# Antibody contacts on an acidic face of TusB

A glutamate on a loop of the archaeal sulfurtransferase complex subunit TusB lies at the heart of this site, between a short acidic helix and a strand. The binder is an antibody Fv. All structures and effects described here come from a predictive model, and real binding may differ.

Target sequence: MKLGIFVSDFRYDVKTLDKVKADEIGIFLVQDGVYNAVLKENGKSSDILEKGKVFALGDDIKFRGFKEDQVDERAEVVSYEDIVDLMMNNYEKLIWL

Starting design: VH: QVQLKQSDAELVKPGASVKISCKASGYGYQNKPIHWVKQKPEQGLDWIGYIILDSGITKYNEKFKDKVTLTADKSSSTASMHLNSLTSEDSAVYFCKRLQFHVEYWGQGTTLTVSS VL: DILMTQSHKFMSTSVGDRVSITCKASQDIYNELAWYQQKPGRSPKVLIYSATKRQTGVPDRFTGSGSGTDFTLTISNVQSEDLTDYFCQQSQDYPLTFGVGTKLELK

Here is the predicted structure of the unmutated complex.
């Protein structure tokens, strides 16, 4: 089962995702969720970057004043259309955090 | 699948300039860095810098900023590294690489030989 | 610049043995550490990323451990094809920096 997870907030502790049983986890960073791909806290990147395939909405990054080179390399910067396509064709279940 | 194909080996004279290219195929998103790495025989690896294909944004290792210029051609999905004022210290194998999620893709390497 | 130190340039082992290669960072790099294998004339190949996570397709005899400044790549049940070069790389801060490598050779 391929699980898609929407993250719209800046979160520091996602250890509960370690308990999720899925063949693939896709993580969609939208709205303030994109901060997980551009900010570090005390020099440390967000743990969410290690919890699955991370897709960060480019429009939300740009709206918040960040440039492409500020995005953590582990995240793929995607369009809204890419997110819709991934939701419809790649992930069988969707949840919101 | 991402594939990175680099230009052929070069033999050049001191003082010349050279361009080494790296063409990406299967590249889904052009908003990610393509990194360049230098490897001399019997020595470690040096990170040279990166370029982002779609924006042309670059970052350089300070030790290479006067030696190397990185350029991008978005339409051909090609990053190029320009080396100037060549000396024997520039003789090395040069790699391009990029990350997609957690998977690294490396070019095959381009051997540069600077010979008097 | 973050200095990456591999204390042993050469290590001798036998097929079937267990060997551990170390890498030390000059400052805290958290889990931002990768281990590479490189065979002569070839491009480097990632074995371990984020200090402990095995890359897809890498045999489970390769194990990464450590965090912060001290990191270890362990090869259990060494195979003949494992007798080659290994180096670490940090991605915590620019410039990206590499260890000078450890060559694993037949005893």
């Amino acid at each position: 089962m391929k699980l898609g997870i929407f993250v719209s907030d800046f979160r520091y502790d996602v250890k509960t995702l370690d308990k999720v049983k899925a063949d693939e986890i896709g993580i969609f960073l939208v709205q303030d969720g994109v901060y997980n791909a551009v900010l570090k806290e005390n020099g440390k990147s967000s743990d969410i970057l290690e919890k699955g395939k991370v897709f960060a909405l480019g429009d939300d990054i740009k709206f918040r004043g960040f440039k492409e080179d500020q995005v953590d390399e582990r995240a793929e910067v995607v369009s809204y259309e890419d997110i819709v396509d991934l939701m419809m064709n790649n992930y069988e279940k969707l949840i919101w955090l | 699948q991402v594939q990175l194909k680099q230009s052929d080996a070069e033999l050049v004279k001191p003082g010349a300039s050279v361009k080494i290219s790296c063409k990406a195929s299967g590249y889904g998103y052009q908003n990610k860095p393509i990194h360049w790495v230098k490897q001399k025989p019997e020595q470690g690896l040096d990170w040279i810098g990166y370029i982002i294909l779609d924006s042309g944004i670059t970052k350089y290792n300070e030790k290479f900023k006067d030696k190397v210029t990185l350029t991008a051609d978005k339409s051909s999905s090609t990053a190029s590294m320009h080396l100037n004022s060549l000396t024997s210290e520039d003789s090395a194998v040069y790699f391009c690489k990029r990350l997609q999620f957690h998977v690294e893709y490396w070019g095959q390497g381009t051997t540069l030989t600077v010979s008097s | 610049d973050i200095l990456m130190t591999q204390s042993h340039k050469f290590m001798s082992t036998s097929v079937g043995d267990r060997v551990s290669i170390t890498c030390k960072a000059s400052q805290d790099i958290y889990n931002e550490l990768a281990w590479y294998q490189q065979k002569p004339g070839r491009s480097p190949k990632v074995l371990i990323y984020s200090a402990t996570k095995r890359q897809t397709g890498v045999p489970d005899r390769f194990t990464g451990s450590g965090s912060g400044t001290d990191f270890t790549l362990t090869i259990s049940n060494v195979q003949s094809e494992d007798l080659t070069d290994y180096f670490c790389q940090q991605s915590q801060d620019y410039p990206l920096t590499f260890g000078v490598g450890t060559k694993l050779e037949l005893k």

Numbering is sequential along each chain. Binder residues are marked heavy or light, and all others belong to the target. Each variant is built on and compared with the current lead, initially the starting design.

## The strand and the neighbouring helix

Heavy Y29F removes the hydroxyl from a CDR-H1 tyrosine that rests against Glu76 and Val78. Predicted binding is much weaker, and the starting design remains the lead. The variant has no reliable placement on the target, and the original contacts do not explain why so small a change matters.

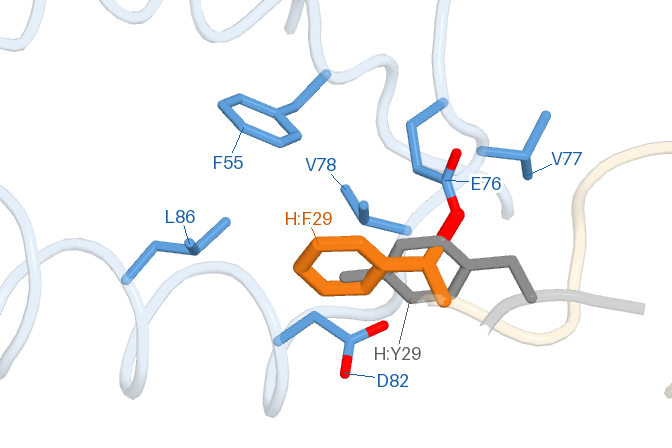
Heavy Y29F near Glu76, Val78 and Asp82, with the old side chain gray, the new one orange and target residues blue. In every panel, a dashed line is a polar contact in that particular model; a bond that most other predictions lack is treated as absent in the text.

Heavy V103T alters a CDR-H3 valine that makes no persistent target contact. The variant scores above the starting design and becomes the current lead. The threonine also stays clear of the target, so any benefit is presumably indirect, perhaps through loop shape.

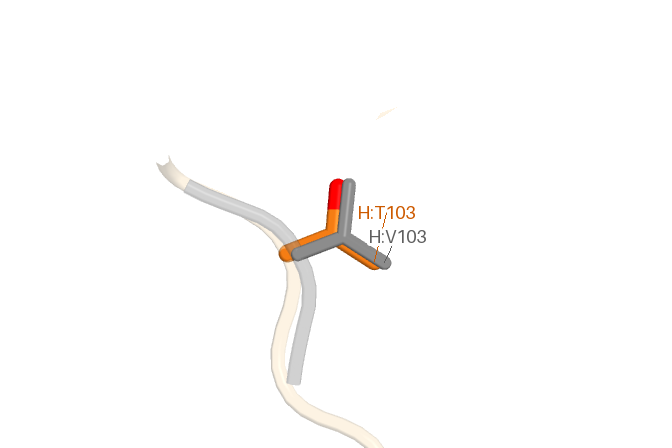
Heavy V103T, with no target residue close enough to be drawn.

Heavy S55R replaces a CDR-H2 serine that hydrogen-bonds to Glu68. The variant is predicted to bind far worse and is set aside. No convincing complex emerges. Arginine complements glutamate in charge, but it may be too long for a space that serine already bridges.

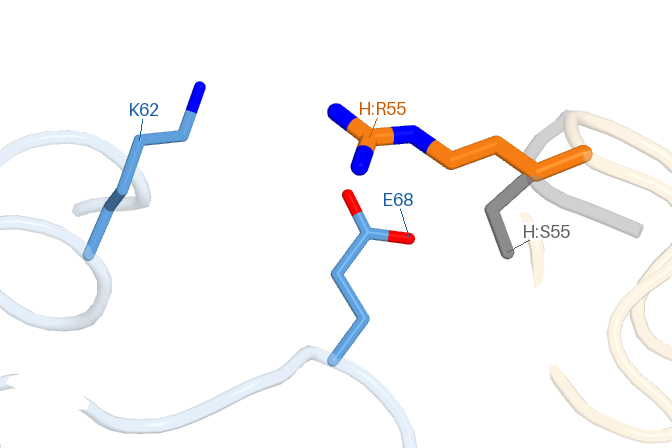
Heavy S55R beside Glu68 and Lys62.

Heavy Y29F is next paired with heavy K32R. In the current lead, heavy Tyr29 touches Val78 and Asp82, while heavy Lys32 lies against Glu73 and Glu76, bonding to the backbone of the first and forming a salt bridge with the second. The pair is predicted to stabilize the complex, and both mutations are carried forward.

Heavy Phe29 contacts Glu76, Val78 and Asp82. Heavy Arg32 lies along Val71, Glu76 and Val77 and hydrogen-bonds to the backbone of Glu68 and Val71, as suits a guanidinium group with several donors. Light Glu32 also gains a bond to Ser45. Neither mutation can be credited alone, but the effect of heavy Phe29 appears to depend on its sequence context.

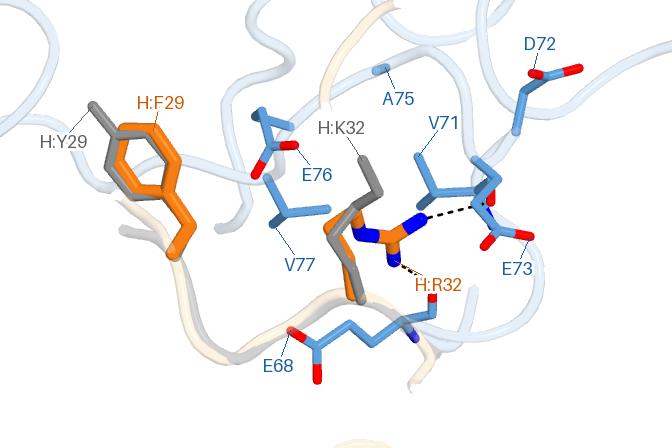
Heavy K32R and Y29F, with Glu68, Val71, Glu73, Glu76 and Val77.

## The CDR-H3 and CDR-H2 contacts

Heavy R98N and F101W together alter a salt bridge to Glu76 and a ring that sits on Lys53, Phe55 and Glu76. The variant scores far below the current lead, and neither mutation is kept. Its binding mode is unresolved. The lost charge, the bulkier ring or both could be responsible.

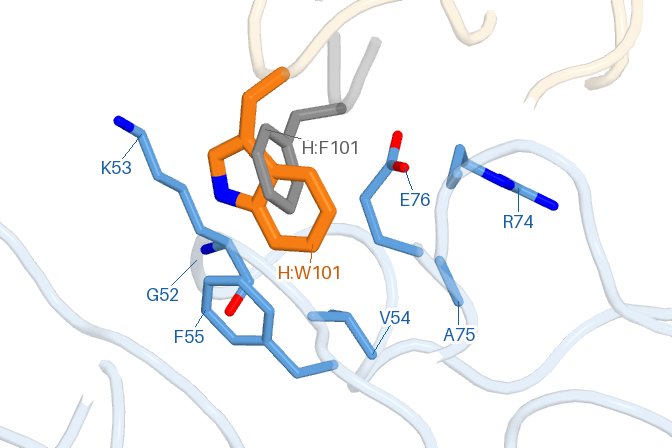
Heavy F101W overlaid on the earlier design's pose, near Lys53, Phe55 and Glu76.

Heavy Y50D exchanges a tyrosine that leans on Asp69 and hydrogen-bonds to it. This is predicted to destabilize the complex severely, so the tyrosine stays. The model cannot place the variant with confidence. A short carboxylate would probably forfeit the packing and repel Asp69.

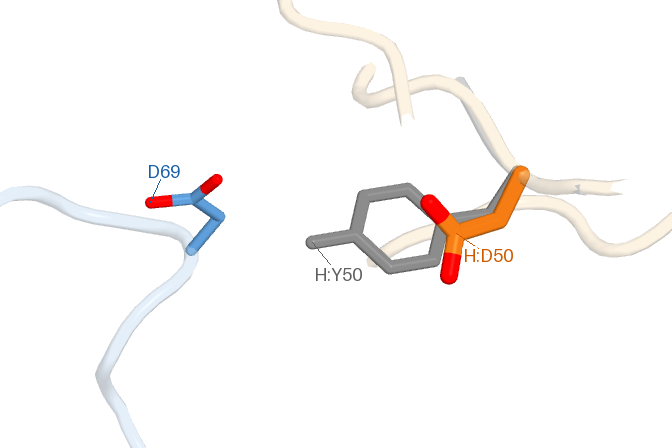
Heavy Y50D overlaid on the earlier design's pose, beside Asp69.

Heavy I57F and F101V enlarge a side chain touching Asp69 and shrink the one covering Lys53, Phe55 and Glu76. Predicted binding is much weaker, and the lead is unchanged. No dependable pose results. Valine may leave the strand surface uncovered, or the new ring may crowd the helix, but the two effects cannot be separated.

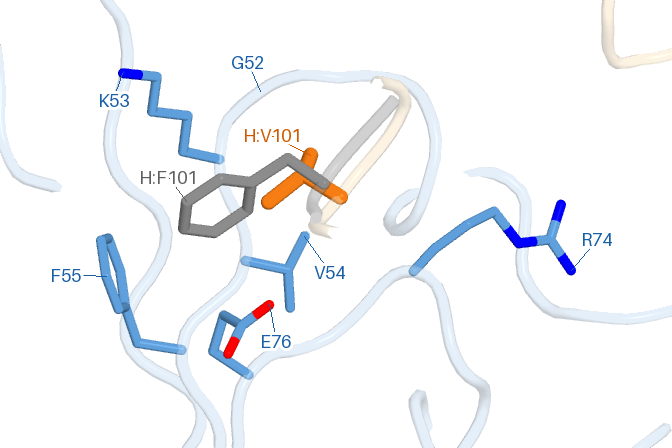
Heavy F101V overlaid on the earlier design's pose, near Lys53, Phe55 and Glu76.

## CDR-H1 and the Glu73 loop

Heavy H35R replaces a histidine that touches and hydrogen-bonds to Glu73. The variant scores about level with the current lead and is not adopted. The arginine forms a salt bridge with Glu73 and heavy Arg32 gains a bond to the Asp72 backbone, while light Glu32 loses Ser45. Exchanging one polar partner for another seems to add little.

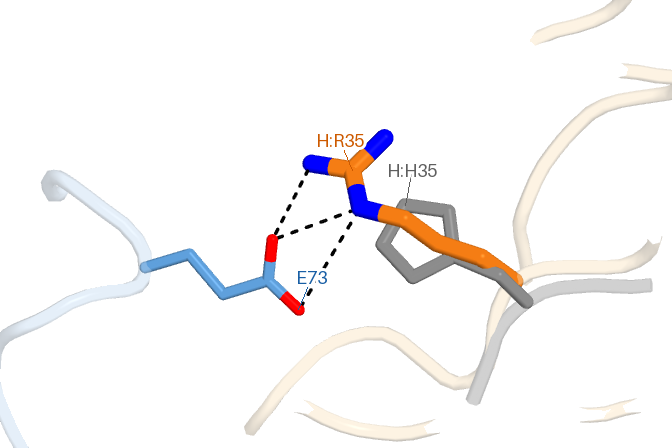
Heavy H35R beside Glu73.

Heavy N31K changes an asparagine that contacts Glu68 and Val77 and bonds to the Val77 backbone. Predicted binding is essentially unchanged, and asparagine is retained. Lysine touches the same residues but trades the backbone bond for a salt bridge with Glu68, apparently an even exchange.

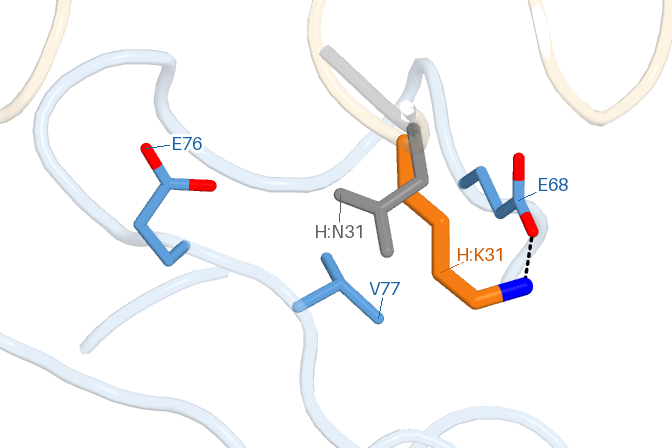
Heavy N31K with Glu68, Glu76 and Val77.

Heavy R32I is combined with light Q92W. The arginine bonds to the backbone of Glu68 and Val71 and touches Val71, Glu76 and Val77, while the glutamine residue bonds to Lys40 and the Gly43 backbone. The variant is predicted to bind far worse and is dropped. Its position on the target is uncertain. Both mutations put hydrophobic groups in polar surroundings, and either may be costly.

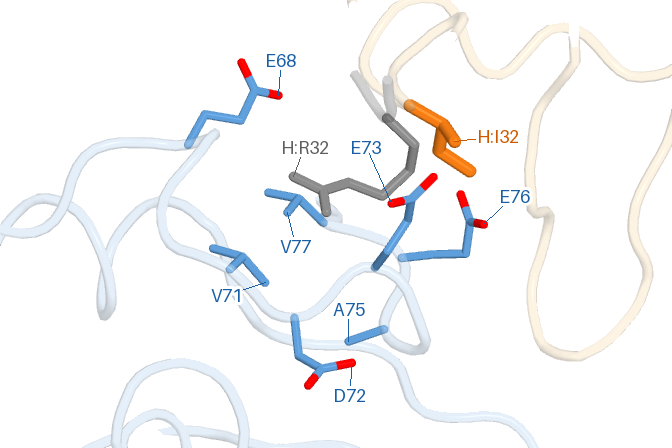
Heavy R32I overlaid on the earlier design's pose, near Glu68, Val71 and Glu76.

Heavy P33R replaces a proline resting on Glu73. Predicted binding is stronger, and this variant becomes the current lead. The arginine touches Glu73 without a salt bridge, and the surrounding contacts shift. Heavy Gln30 now meets Val77 and forms a backbone-to-backbone hydrogen bond with it, heavy Asn31 bonds to the Ala75 backbone, and heavy Arg32 releases Glu68 and Val71. Removing proline may free the loop to align with the strand, while the positive charge probably suits the acidic surface.

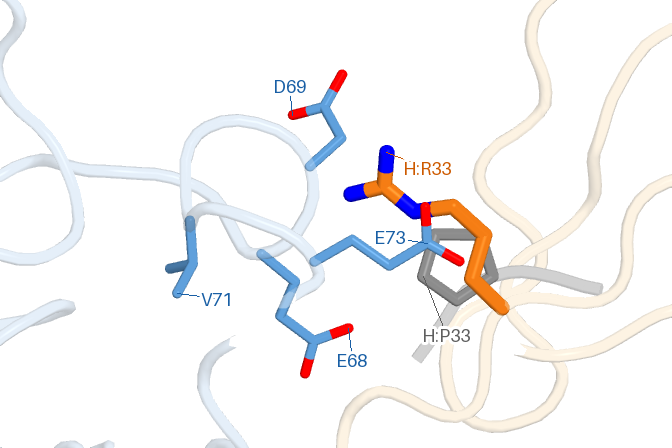
Heavy P33R with Glu68, Asp69, Val71 and Glu73.

Heavy R33E reverses the charge of that arginine beside Glu73. The variant scores far below the current lead, which keeps its arginine. No credible pose is found, plausibly because Glu68, Asp69 and Glu73 repel the new carboxylate. Simply lacking proline thus appears insufficient.

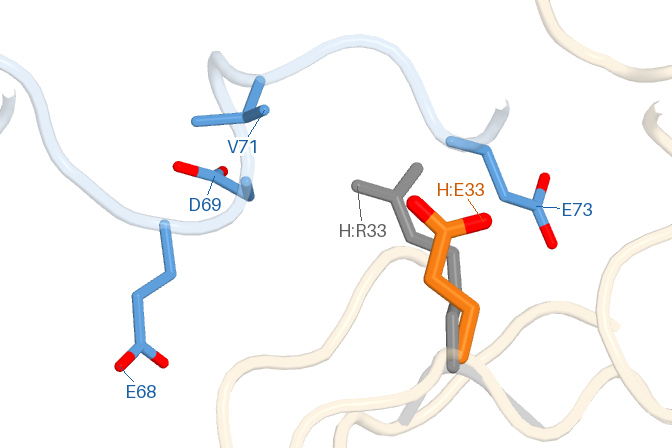
Heavy R33E overlaid on the earlier design's pose, near Glu68, Asp69 and Glu73.

## Contacts flanking the loop

Heavy L99Y enlarges a leucine lying against Glu73 and Arg74. The variant is predicted to bind about equally well and is not carried forward. Tyrosine keeps both contacts. Heavy Tyr50 gains contact with Asp69, heavy Gln100 with Glu76, and heavy His102 with the Gly52 backbone. These gains may be offset as heavy Arg33 leaves Glu73, heavy Phe101 leaves Val54, and heavy Arg98 loses its salt bridge to Glu76.

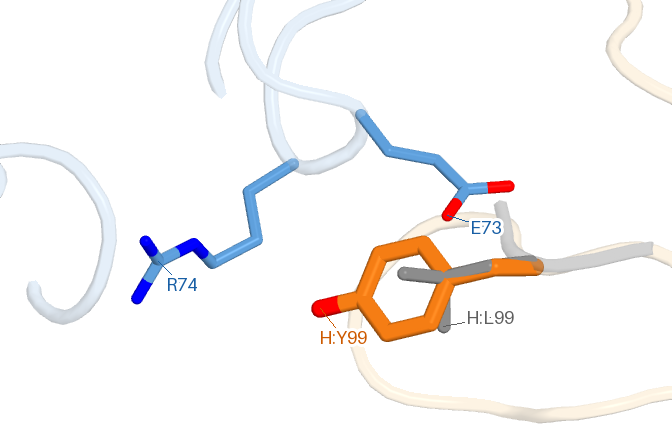
Heavy L99Y beside Glu73 and Arg74.

Light K53R replaces a CDR-L2 lysine that forms a salt bridge with Glu50 and bonds to its backbone. The variant scores much the same, so lysine stays. The salt bridge survives, although the backbone bond and the contact of heavy Phe101 with Val54 do not. Either basic side chain seems adequate here.

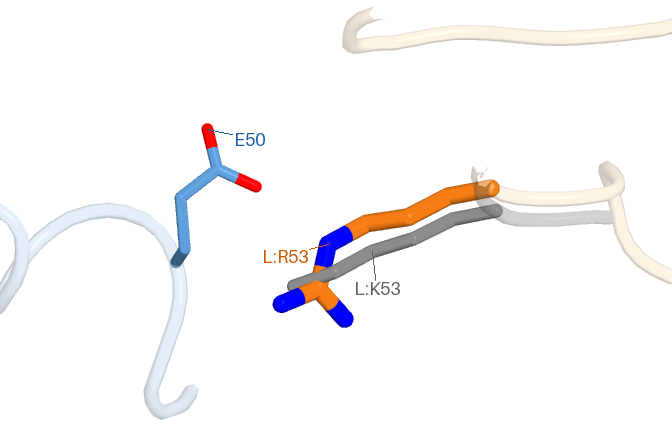
Light K53R beside Glu50.

Heavy I57K puts a charge in place of the isoleucine touching Asp69. Predicted stability hardly changes, and the lead stands. Lysine lies against Glu68 and Asp69 but also approaches Lys67, so attraction and repulsion may cancel.

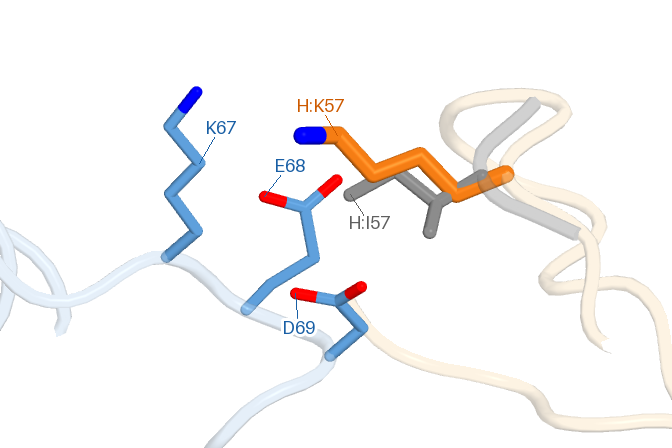
Heavy I57K with Lys67, Glu68 and Asp69.

Heavy N31D alters an asparagine that now touches Glu76 and Val77 and bonds to the backbone of Ala75 and Val77. The variant is predicted to bind worse and is not kept. Aspartate retains only the packing against Val77, although heavy Arg33 gains a bond to the Val71 backbone. Unlike asparagine or lysine, aspartate offers no side-chain donor and is probably repelled by nearby glutamates.

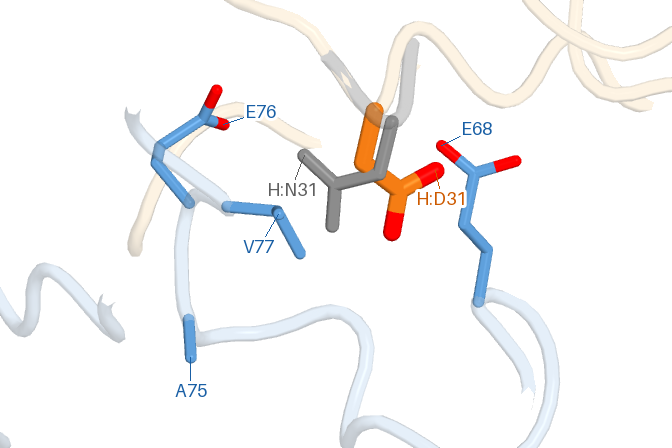
Heavy N31D with Glu68, Ala75, Glu76 and Val77.

## The interface as a whole

The best design carries heavy Y29F, K32R, P33R and V103T. It is predicted to bind far better than the starting design, with a confidently modelled interface.

Final design: VH: QVQLKQSDAELVKPGASVKISCKASGYGFQNRRIHWVKQKPEQGLDWIGYIILDSGITKYNEKFKDKVTLTADKSSSTASMHLNSLTSEDSAVYFCKRLQFHTEYWGQGTTLTVSS VL: DILMTQSHKFMSTSVGDRVSITCKASQDIYNELAWYQQKPGRSPKVLIYSATKRQTGVPDRFTGSGSGTDFTLTISNVQSEDLTDYFCQQSQDYPLTFGVGTKLELK

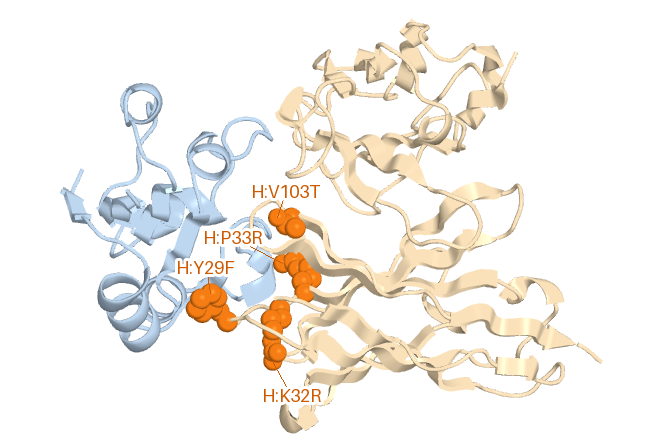
The final complex, with the target pale blue, the binder pale orange and side chains that differ from the start as orange spheres.

The predictions favor hydrogen-bond donors and well-placed positive charge against this acidic face. Glu73 is met by arginine at heavy 33 and histidine or arginine at heavy 35, Glu76 by heavy Arg98, and Glu50 by a basic residue at light 53. Heavy Gln30 and Asn31 engage the backbone around Val77, while the small heavy Ser55 suits Glu68.

Rings cover the more hydrophobic surface: heavy Phe101 on Lys53, Val54 and Phe55, and heavy Phe29 on Phe55, Val78 and Leu86. The latter is favored only in designs that also carry heavy Arg32 and Thr103, neither of which contacts the target steadily in the final model. Heavy 99 accepts leucine or tyrosine.

The predictions argue against acidic side chains at heavy 31, 33 and 50 and arginine at heavy 55. Resizing heavy Phe101 also looks risky, although it is tested only alongside other mutations. Added positive charge alone does not ensure stronger predicted binding, particularly where it displaces an existing hydrogen bond.